The target is a protein-disulfide isomerase from Streptomyces.

Target sequence: MSDSTSAAPVVLDVWCDLECPDCHLALSDVHALRARYDGRLEVRLRHFPLDKHKHAYAAAQAAEEAAVQGHGWPYVEALLGRTDGLGRDGEPVLLDVARELGLDAEEFDTALIDGRHLLIVDADHAEGKAIGVTGTPTYVIGDERLDGGKSQEGLRERIEEIADRLLAGRG

Starting nanobody, numbered sequentially along the chain: QVQLQESGGGLVQPGGSLRLSCAASGSISNFRYTGWYRQAPGKQRELVAAIASSGVTLYADSVKGRFTISRDNAKNTVYLQMNSLKPEDTAVYYCTAIGWNFGDAYWGQGTQVTVSS

Folding the sequences together gives this model.
């Protein structure tokens, strides 16, 4: 049975709020999953800014601009390491991370106010609500939605079980 | 290398209607979101409407109840039906599509809508 030339990766959607400390804790699981599956698992960031986090919506737009500039995941990872600072200080933290990564700071600042990334953040948020996301991080893989709001080891194991099943079923 | 081409813009009187079309050179069923932005002279661009691959729709508050986004996957076309047009709807309307890869976005060249007289 051939599985290497025609197989698309299994997709893991991670619904995140970039001001959420639990999403920061989720990064170690994301890194472990990527290492285990070596490209057979594609991790996608889905935006779910929570109402209680007043800077999360701006942070999601900032991550999209960083991605346009070629540094999406490095930006997300750096920003998630600073959730306390983001909550306290807001937009200056977003710009500080952009500068530390060498992004075009003027274009970055413009992107935070001109609405160019409103679509993806608003549409992700609406879609997340429609599929039953209520907190972050939430993992979606195959037809399963898994609430990962706490650091529970069993959750990564469940994701691995589902991923392994989906990969075995692909020809 | 998807190309997006808008059409259907023009001059219309207040209260009138227009239907914008956005034709894609590739399959629109492969996009995470497709939608419309607009930009008036001297203003920032703003979201008008979007439709997800799942069919979920999103509208700006200023157009809810007046505009309807839809798509025809067989024709690789996204539509914006604009009813009860107002002078403040005057803008260049851009079609956009967002792919599944982080940072994967495409834009059309824009079509002018003018609501005047």

None of these binders was made or tested, and every structure and binding effect described here is a prediction.

## Mutant 1: A52→L

With A52→L in CDR2, predicted binding improved greatly over the starting nanobody. Alanine had only grazed the target's E127, whereas leucine lay lightly against the target's I120 and A123, and the whole pose shifted.

The binder's R32 left the like-charged target R46, lost touch with I120 and formed a salt bridge with target E64. Binder Y33 gave up its hydrogen bond to target R46, while framework residues Q44 and L47 settled against the target's T110 and I120, respectively. The gain probably owed more to this rearrangement than to leucine's own slight contacts. This mutant became the reference.

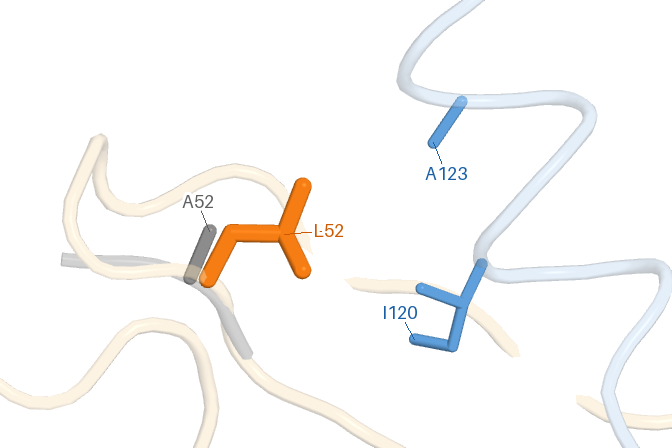
A52→L beside target I120 and A123, with the old binder laid onto the new pose; the old side chain is gray, the new one orange and the target's residues blue. Only one of the repeated predictions is pictured each time, with dashes for its possible hydrogen bonds; a bond that most other predictions lack is treated as absent in the text.

## Mutant 2: L52→F and Y59→F

The binder with L52→F and Y59→F was predicted to fall far short of the reference. Phenylalanine at 52 pressed more fully against target I120 and A123, and position 59 still just brushed target L119. Over in CDR3, however, F102 lost its backbone hydrogen bond to target G72. The bulkier ring at 52 may have nudged the binder out of place, though the two mutations could not be separated. Neither was kept.

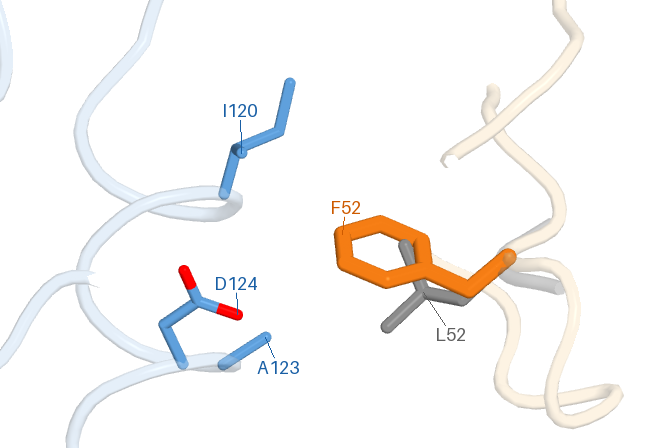
L52→F with target I120, A123 and D124.

## Mutant 3: R32→P

R32→P in CDR1 made for a much worse binder in the model. Arginine had formed a salt bridge with target E64, and with proline no reliable bound pose emerged. Proline has no charge to offer and restricts the backbone, so it could have both removed an anchor and distorted the loop. R32 stayed.

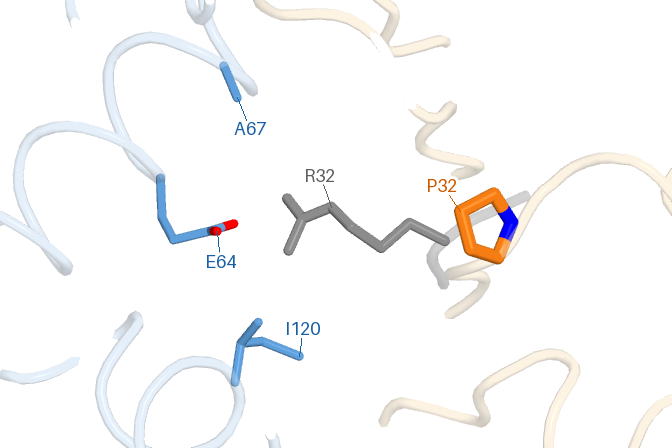
R32→P near target E64, A67 and I120, with the mutant laid onto the reference's pose.

## Mutant 4: Y33→K and Y59→F

Together, Y33→K and Y59→F sharply lowered predicted affinity. Lysine still lay against target I120, as tyrosine had, but position 59 lost its faint touch on target L119. The framework contacts of Q44 with target T110 and L47 with target I120 also disappeared. A charged, flexible chain may be a poor substitute for a ring beside isoleucine, but Y59→F could share the blame. Both were dropped.

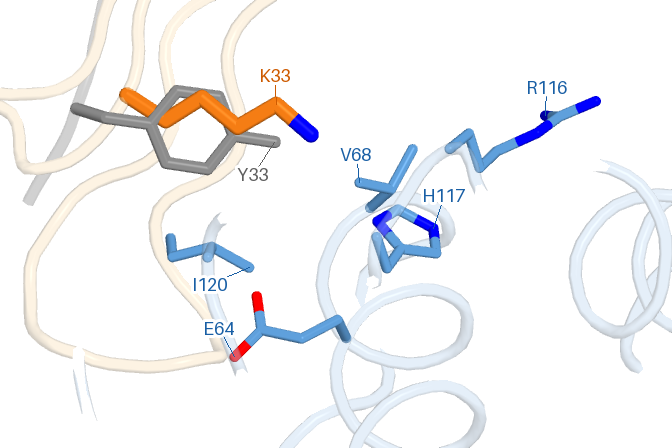
Y33→K with target E64, V68, R116, H117 and I120.

## Mutant 5: W100→L

W100→L in CDR3 was expected to weaken the complex severely. Tryptophan had rested across E42, R44 and R46 on a target strand, and the leucine mutant could not be placed with confidence. A broad aromatic ring can stack against arginine and cover long side chains, which the smaller leucine presumably could not reproduce. The reference kept W100.

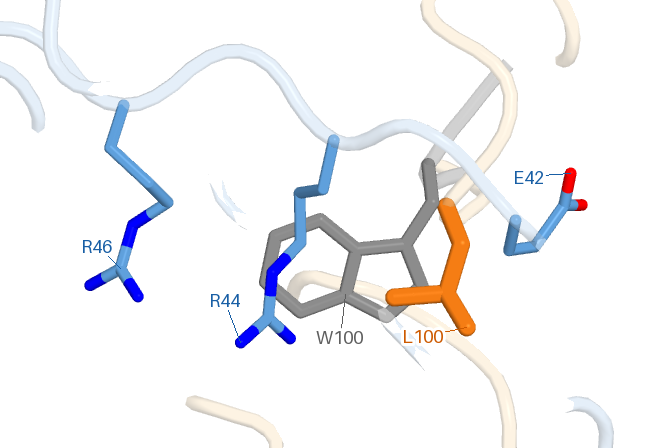
W100→L with target E42, R44 and R46.

## Mutant 6: L58→V

With L58→V in CDR2, computed binding held about steady. Leucine had reached the target's L119, I120 and A123, while the shorter valine reached only L119. The additional reach apparently mattered little as long as a nonpolar side chain still met this helix. With nothing gained, L58 stayed.

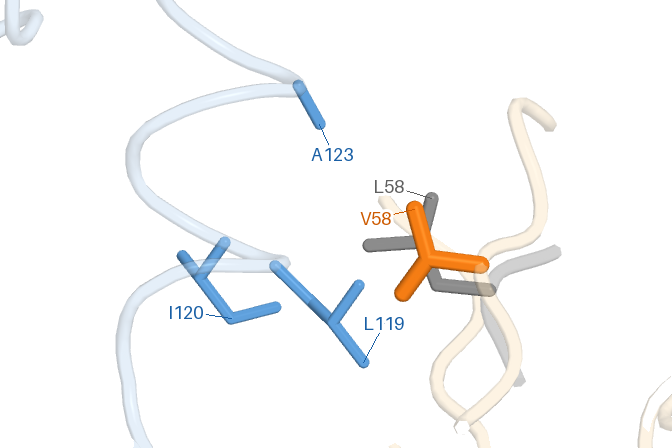
L58→V with target L119, I120 and A123.

## Mutant 7: F102→Y and G103→N

The binder with F102→Y and G103→N in CDR3 was predicted to outbind the reference. Tyrosine preserved phenylalanine's fit among target L45, A67, G72, W73 and V76, along with the backbone hydrogen bond to G72. It also added hydrogen bonds to target H47 and E64, suggesting that this largely nonpolar pocket has polar partners ready for a hydroxyl.

Next door, glycine had only skimmed target G70, whereas asparagine hydrogen-bonded to the backbone of target W73. Either mutation could have contributed, and both went into the new reference.

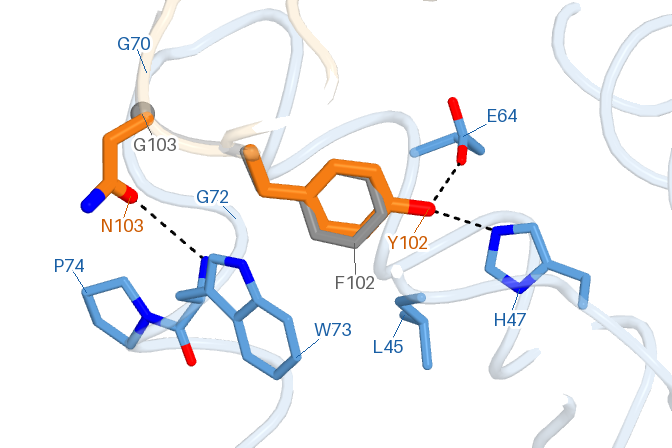
F102→Y and G103→N with target L45, H47, E64, G70, G72, W73 and P74.

## Mutant 8: I98→F and W100→M

Pairing I98→F with W100→M made for a far poorer predicted binder. Isoleucine had sat against target V68 and tryptophan against target R44 and R46, but the mutant had no dependable pose. Losing the tryptophan ring again fit the result of W100→L, although phenylalanine might also have crowded position 98. The reference was unchanged.

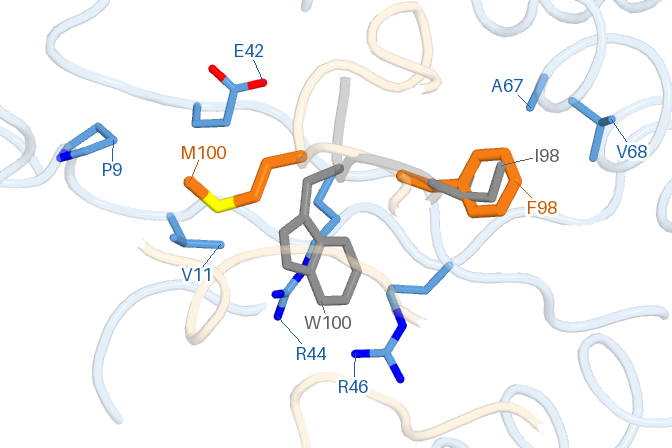
W100→M and I98→F with target E42, R44, R46, A67 and V68.

## Mutant 9: I98→L

On its own, I98→L left predicted affinity about where it was. The side chain traded contact with target V68 for contact with the neighboring A67. Isoleucine and leucine are equally large and both nonpolar, so this looked like an even exchange. It was not adopted at this step.

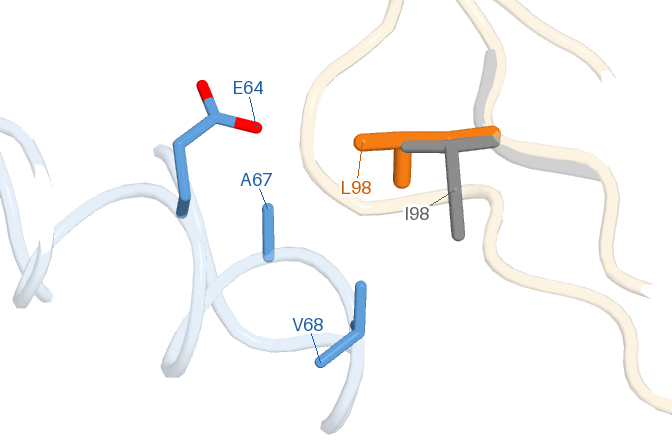
I98→L with target E64, A67 and V68.

## Mutant 10: A105→E

A105→E in CDR3 was expected to weaken the complex substantially. Glutamate still touched target V68, as alanine had, but the binder's I98 lost its own contact with that valine. A longer, charged side chain probably sat poorly on this nonpolar spot and disturbed its neighbor. A105 was retained.

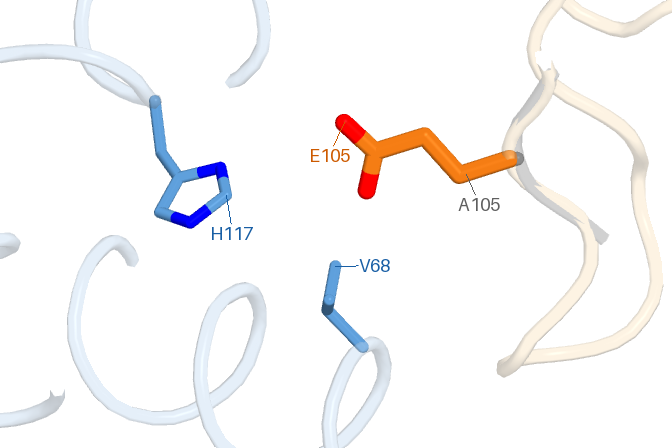
A105→E with target V68 and H117, with the old binder laid onto the new pose.

## Mutant 11: L52→N

With L52→N, modelled binding deteriorated badly. Leucine had lightly touched target I120 and A123, while asparagine grazed only A123. Binder L47 also lost target I120, and binder L58 lost target A123, although Y102 gained contact with target E64.

Asparagine is close to leucine in size but polar, so it may have loosened the nonpolar cluster around this helix. Alongside the alanine and phenylalanine results, that suggested a preference for a medium-sized hydrophobic residue. L52 stayed.

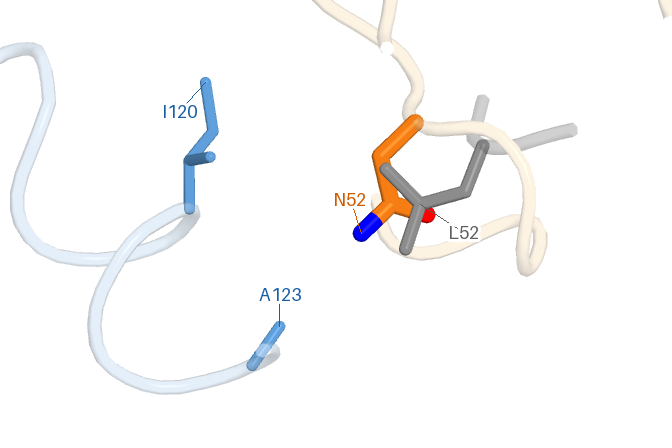
L52→N with target I120 and A123.

## Mutant 12: R32→K and I98→L

The binder with R32→K and I98→L outperformed the reference in the prediction. Lysine kept the salt bridges that arginine by now made with target E64 and D124, and leucine again moved from target V68 to A67. Elsewhere, binder N30 gained a hydrogen bond to target R44, and Y102 nestled against target A63 and E64.

Since I98→L alone had changed little, the gain likely needed the lysine, by itself or in combination with leucine. Its slimmer charged tip may have let the loops settle more closely. Both mutations entered the reference.

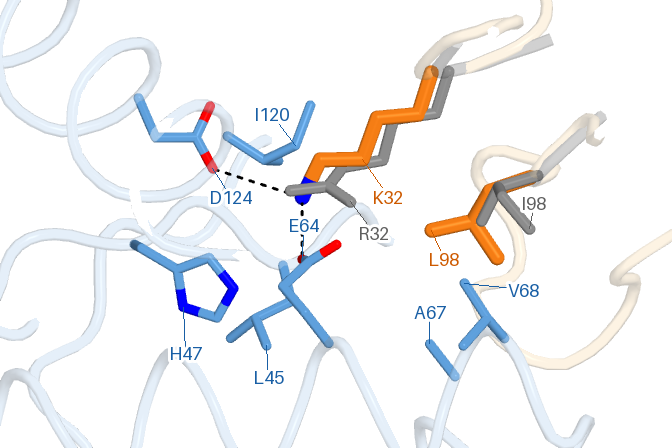
R32→K and I98→L with target L45, H47, E64, A67, V68, I120 and D124.

## Mutant 13: N103→S

N103→S made for an essentially unchanged binder in the model. Asparagine had hydrogen-bonded to the backbone of target G72 and W73, while serine made only glancing contacts with target A67 and the stretch from G70 to P74. Those hydrogen bonds therefore seemed dispensable, perhaps because water can satisfy the same groups. N103 remained in the reference.

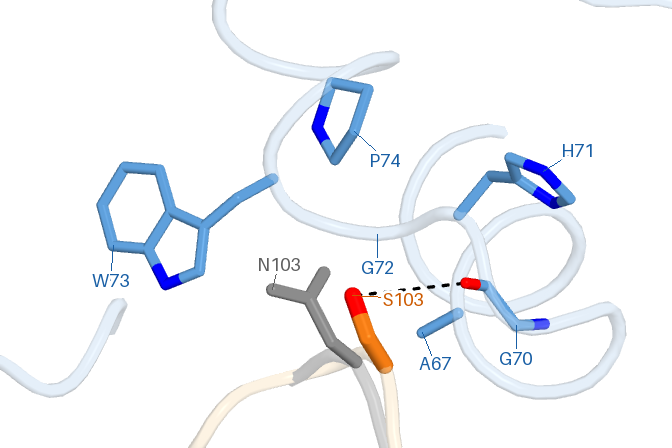
N103→S with target A67, G70, H71, G72, W73 and P74.

## Mutant 14: L58→N and Y102→L

Combining L58→N with Y102→L cut predicted affinity steeply. Asparagine at 58 held on to target L119 but not I120 or A123. Leucine at 102 stayed in the pocket and kept the backbone bond to target G72, but lost contact with A63, E64 and V76, along with the hydrogen bonds to H47 and E64.

Binder N101 gained a hydrogen bond to target W73, while N30 lost its bond to target R44 and K32 its salt bridge to target D124. Valine had tolerated the same lost contacts at 58, which cast suspicion on the underfilled pocket, but asparagine's polarity could also have hurt. Neither mutation was kept.

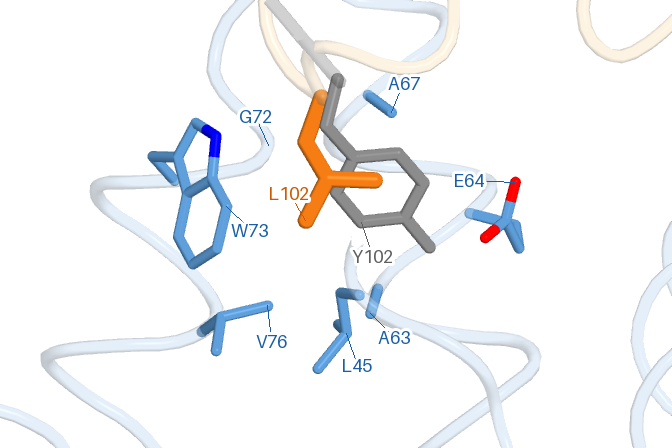
Y102→L with target L45, A63, E64, A67, G72, W73 and V76.

## Mutant 15: Y59→R

Y59→R was expected to leave the complex about as strong as before. Both side chains merely brushed target L119. Tolerance of such a different residue suggested that position 59 lay at the margin of the interface. Y59 stayed.

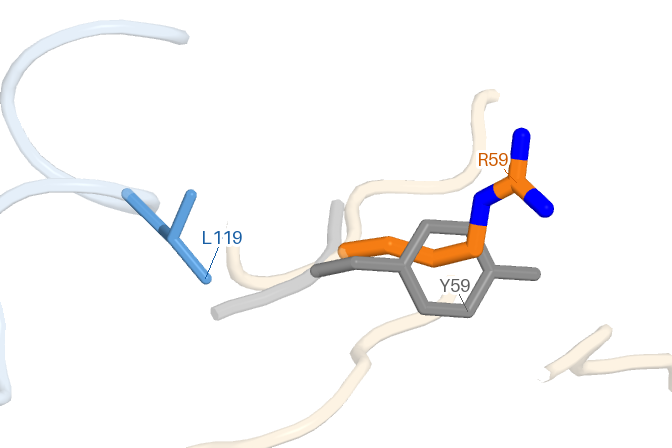
Y59→R with target L119.

## Mutant 16: K32→P and W100→Y

With K32→P and W100→Y, predicted binding deteriorated drastically. Lysine had bridged target E64 and D124, and tryptophan had covered target R44 and R46, but the mutant yielded no trustworthy pose. Proline at 32 had already been very damaging alone, so this result could not show whether tyrosine can replace tryptophan. Both were discarded.

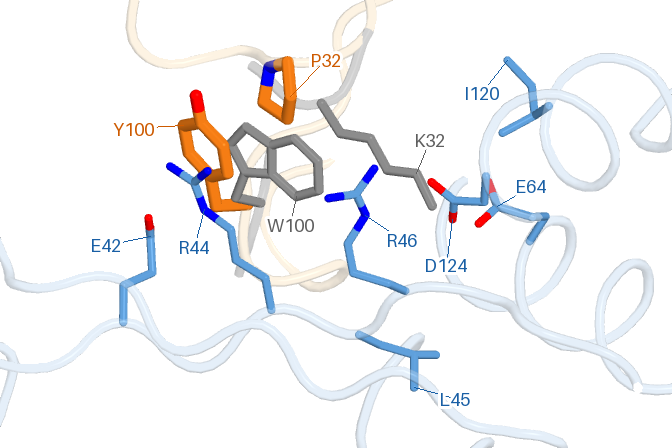
W100→Y and K32→P with target E42, R44, R46, E64, I120 and D124, with the mutant laid onto the reference's pose.

## Mutant 17: N30→V and L98→Y

The binder with N30→V and L98→Y was predicted to trail the reference by a wide margin, and its placement was uncertain. Valine's side chain cannot reproduce asparagine's hydrogen bond to target R44, and tyrosine may have been too bulky where leucine met target A67. Either could explain the loss, and neither was kept.

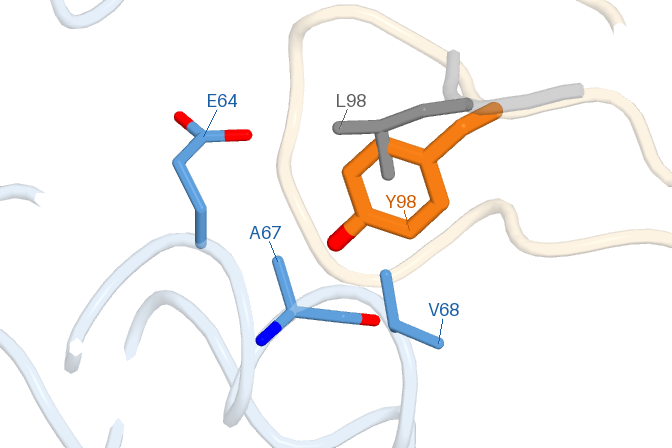
L98→Y with target E64, A67 and V68.

## What the target wants

The best design was mutant 12, carrying R32→K, A52→L, I98→L, F102→Y and G103→N. It had a confidently modelled interface and was predicted to bind far better than the starting nanobody.

Final sequence: QVQLQESGGGLVQPGGSLRLSCAASGSISNFKYTGWYRQAPGKQRELVAAILSSGVTLYADSVKGRFTISRDNAKNTVYLQMNSLKPEDTAVYYCTALGWNYNDAYWGQGTQVTVSS

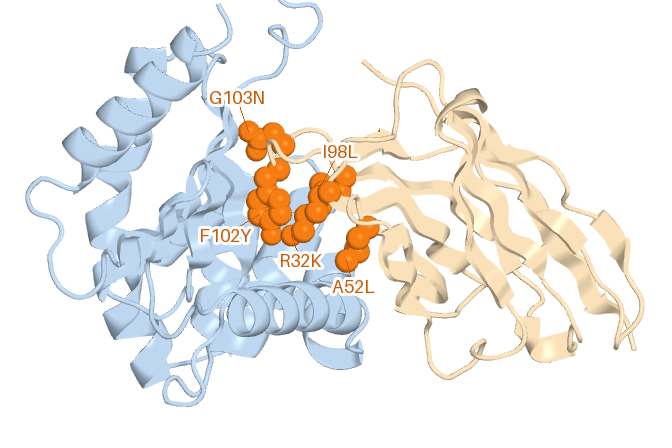
The final complex, with the target pale blue, the binder pale orange and the side chains that differ from the start as orange spheres.

The predictions favor aromatic anchors in CDR3: tryptophan at 100 over target R44 and R46, and tyrosine at 102 in the pocket around target L45, A67 and W73, within hydrogen-bonding reach of H47 and E64. In CDR1, they favor a positive charge at 32 between target E64 and D124, with lysine in the best design.

Around these anchors, the target appears to prefer modest nonpolar side chains. Leucine at 52 and leucine or valine at 58 suit the target helix bearing L119, I120 and A123, supported by binder Y33 and L47. Leucine or isoleucine at 98 and alanine at 105 suit target A67 and V68. Positions 59 and 103 look more forgiving.

The predictions argue against proline at 32, leucine at 100, alanine or asparagine at 52 and glutamate at 105. Aromatic rings at 52 or 98 also look risky, though they appeared only alongside other mutations.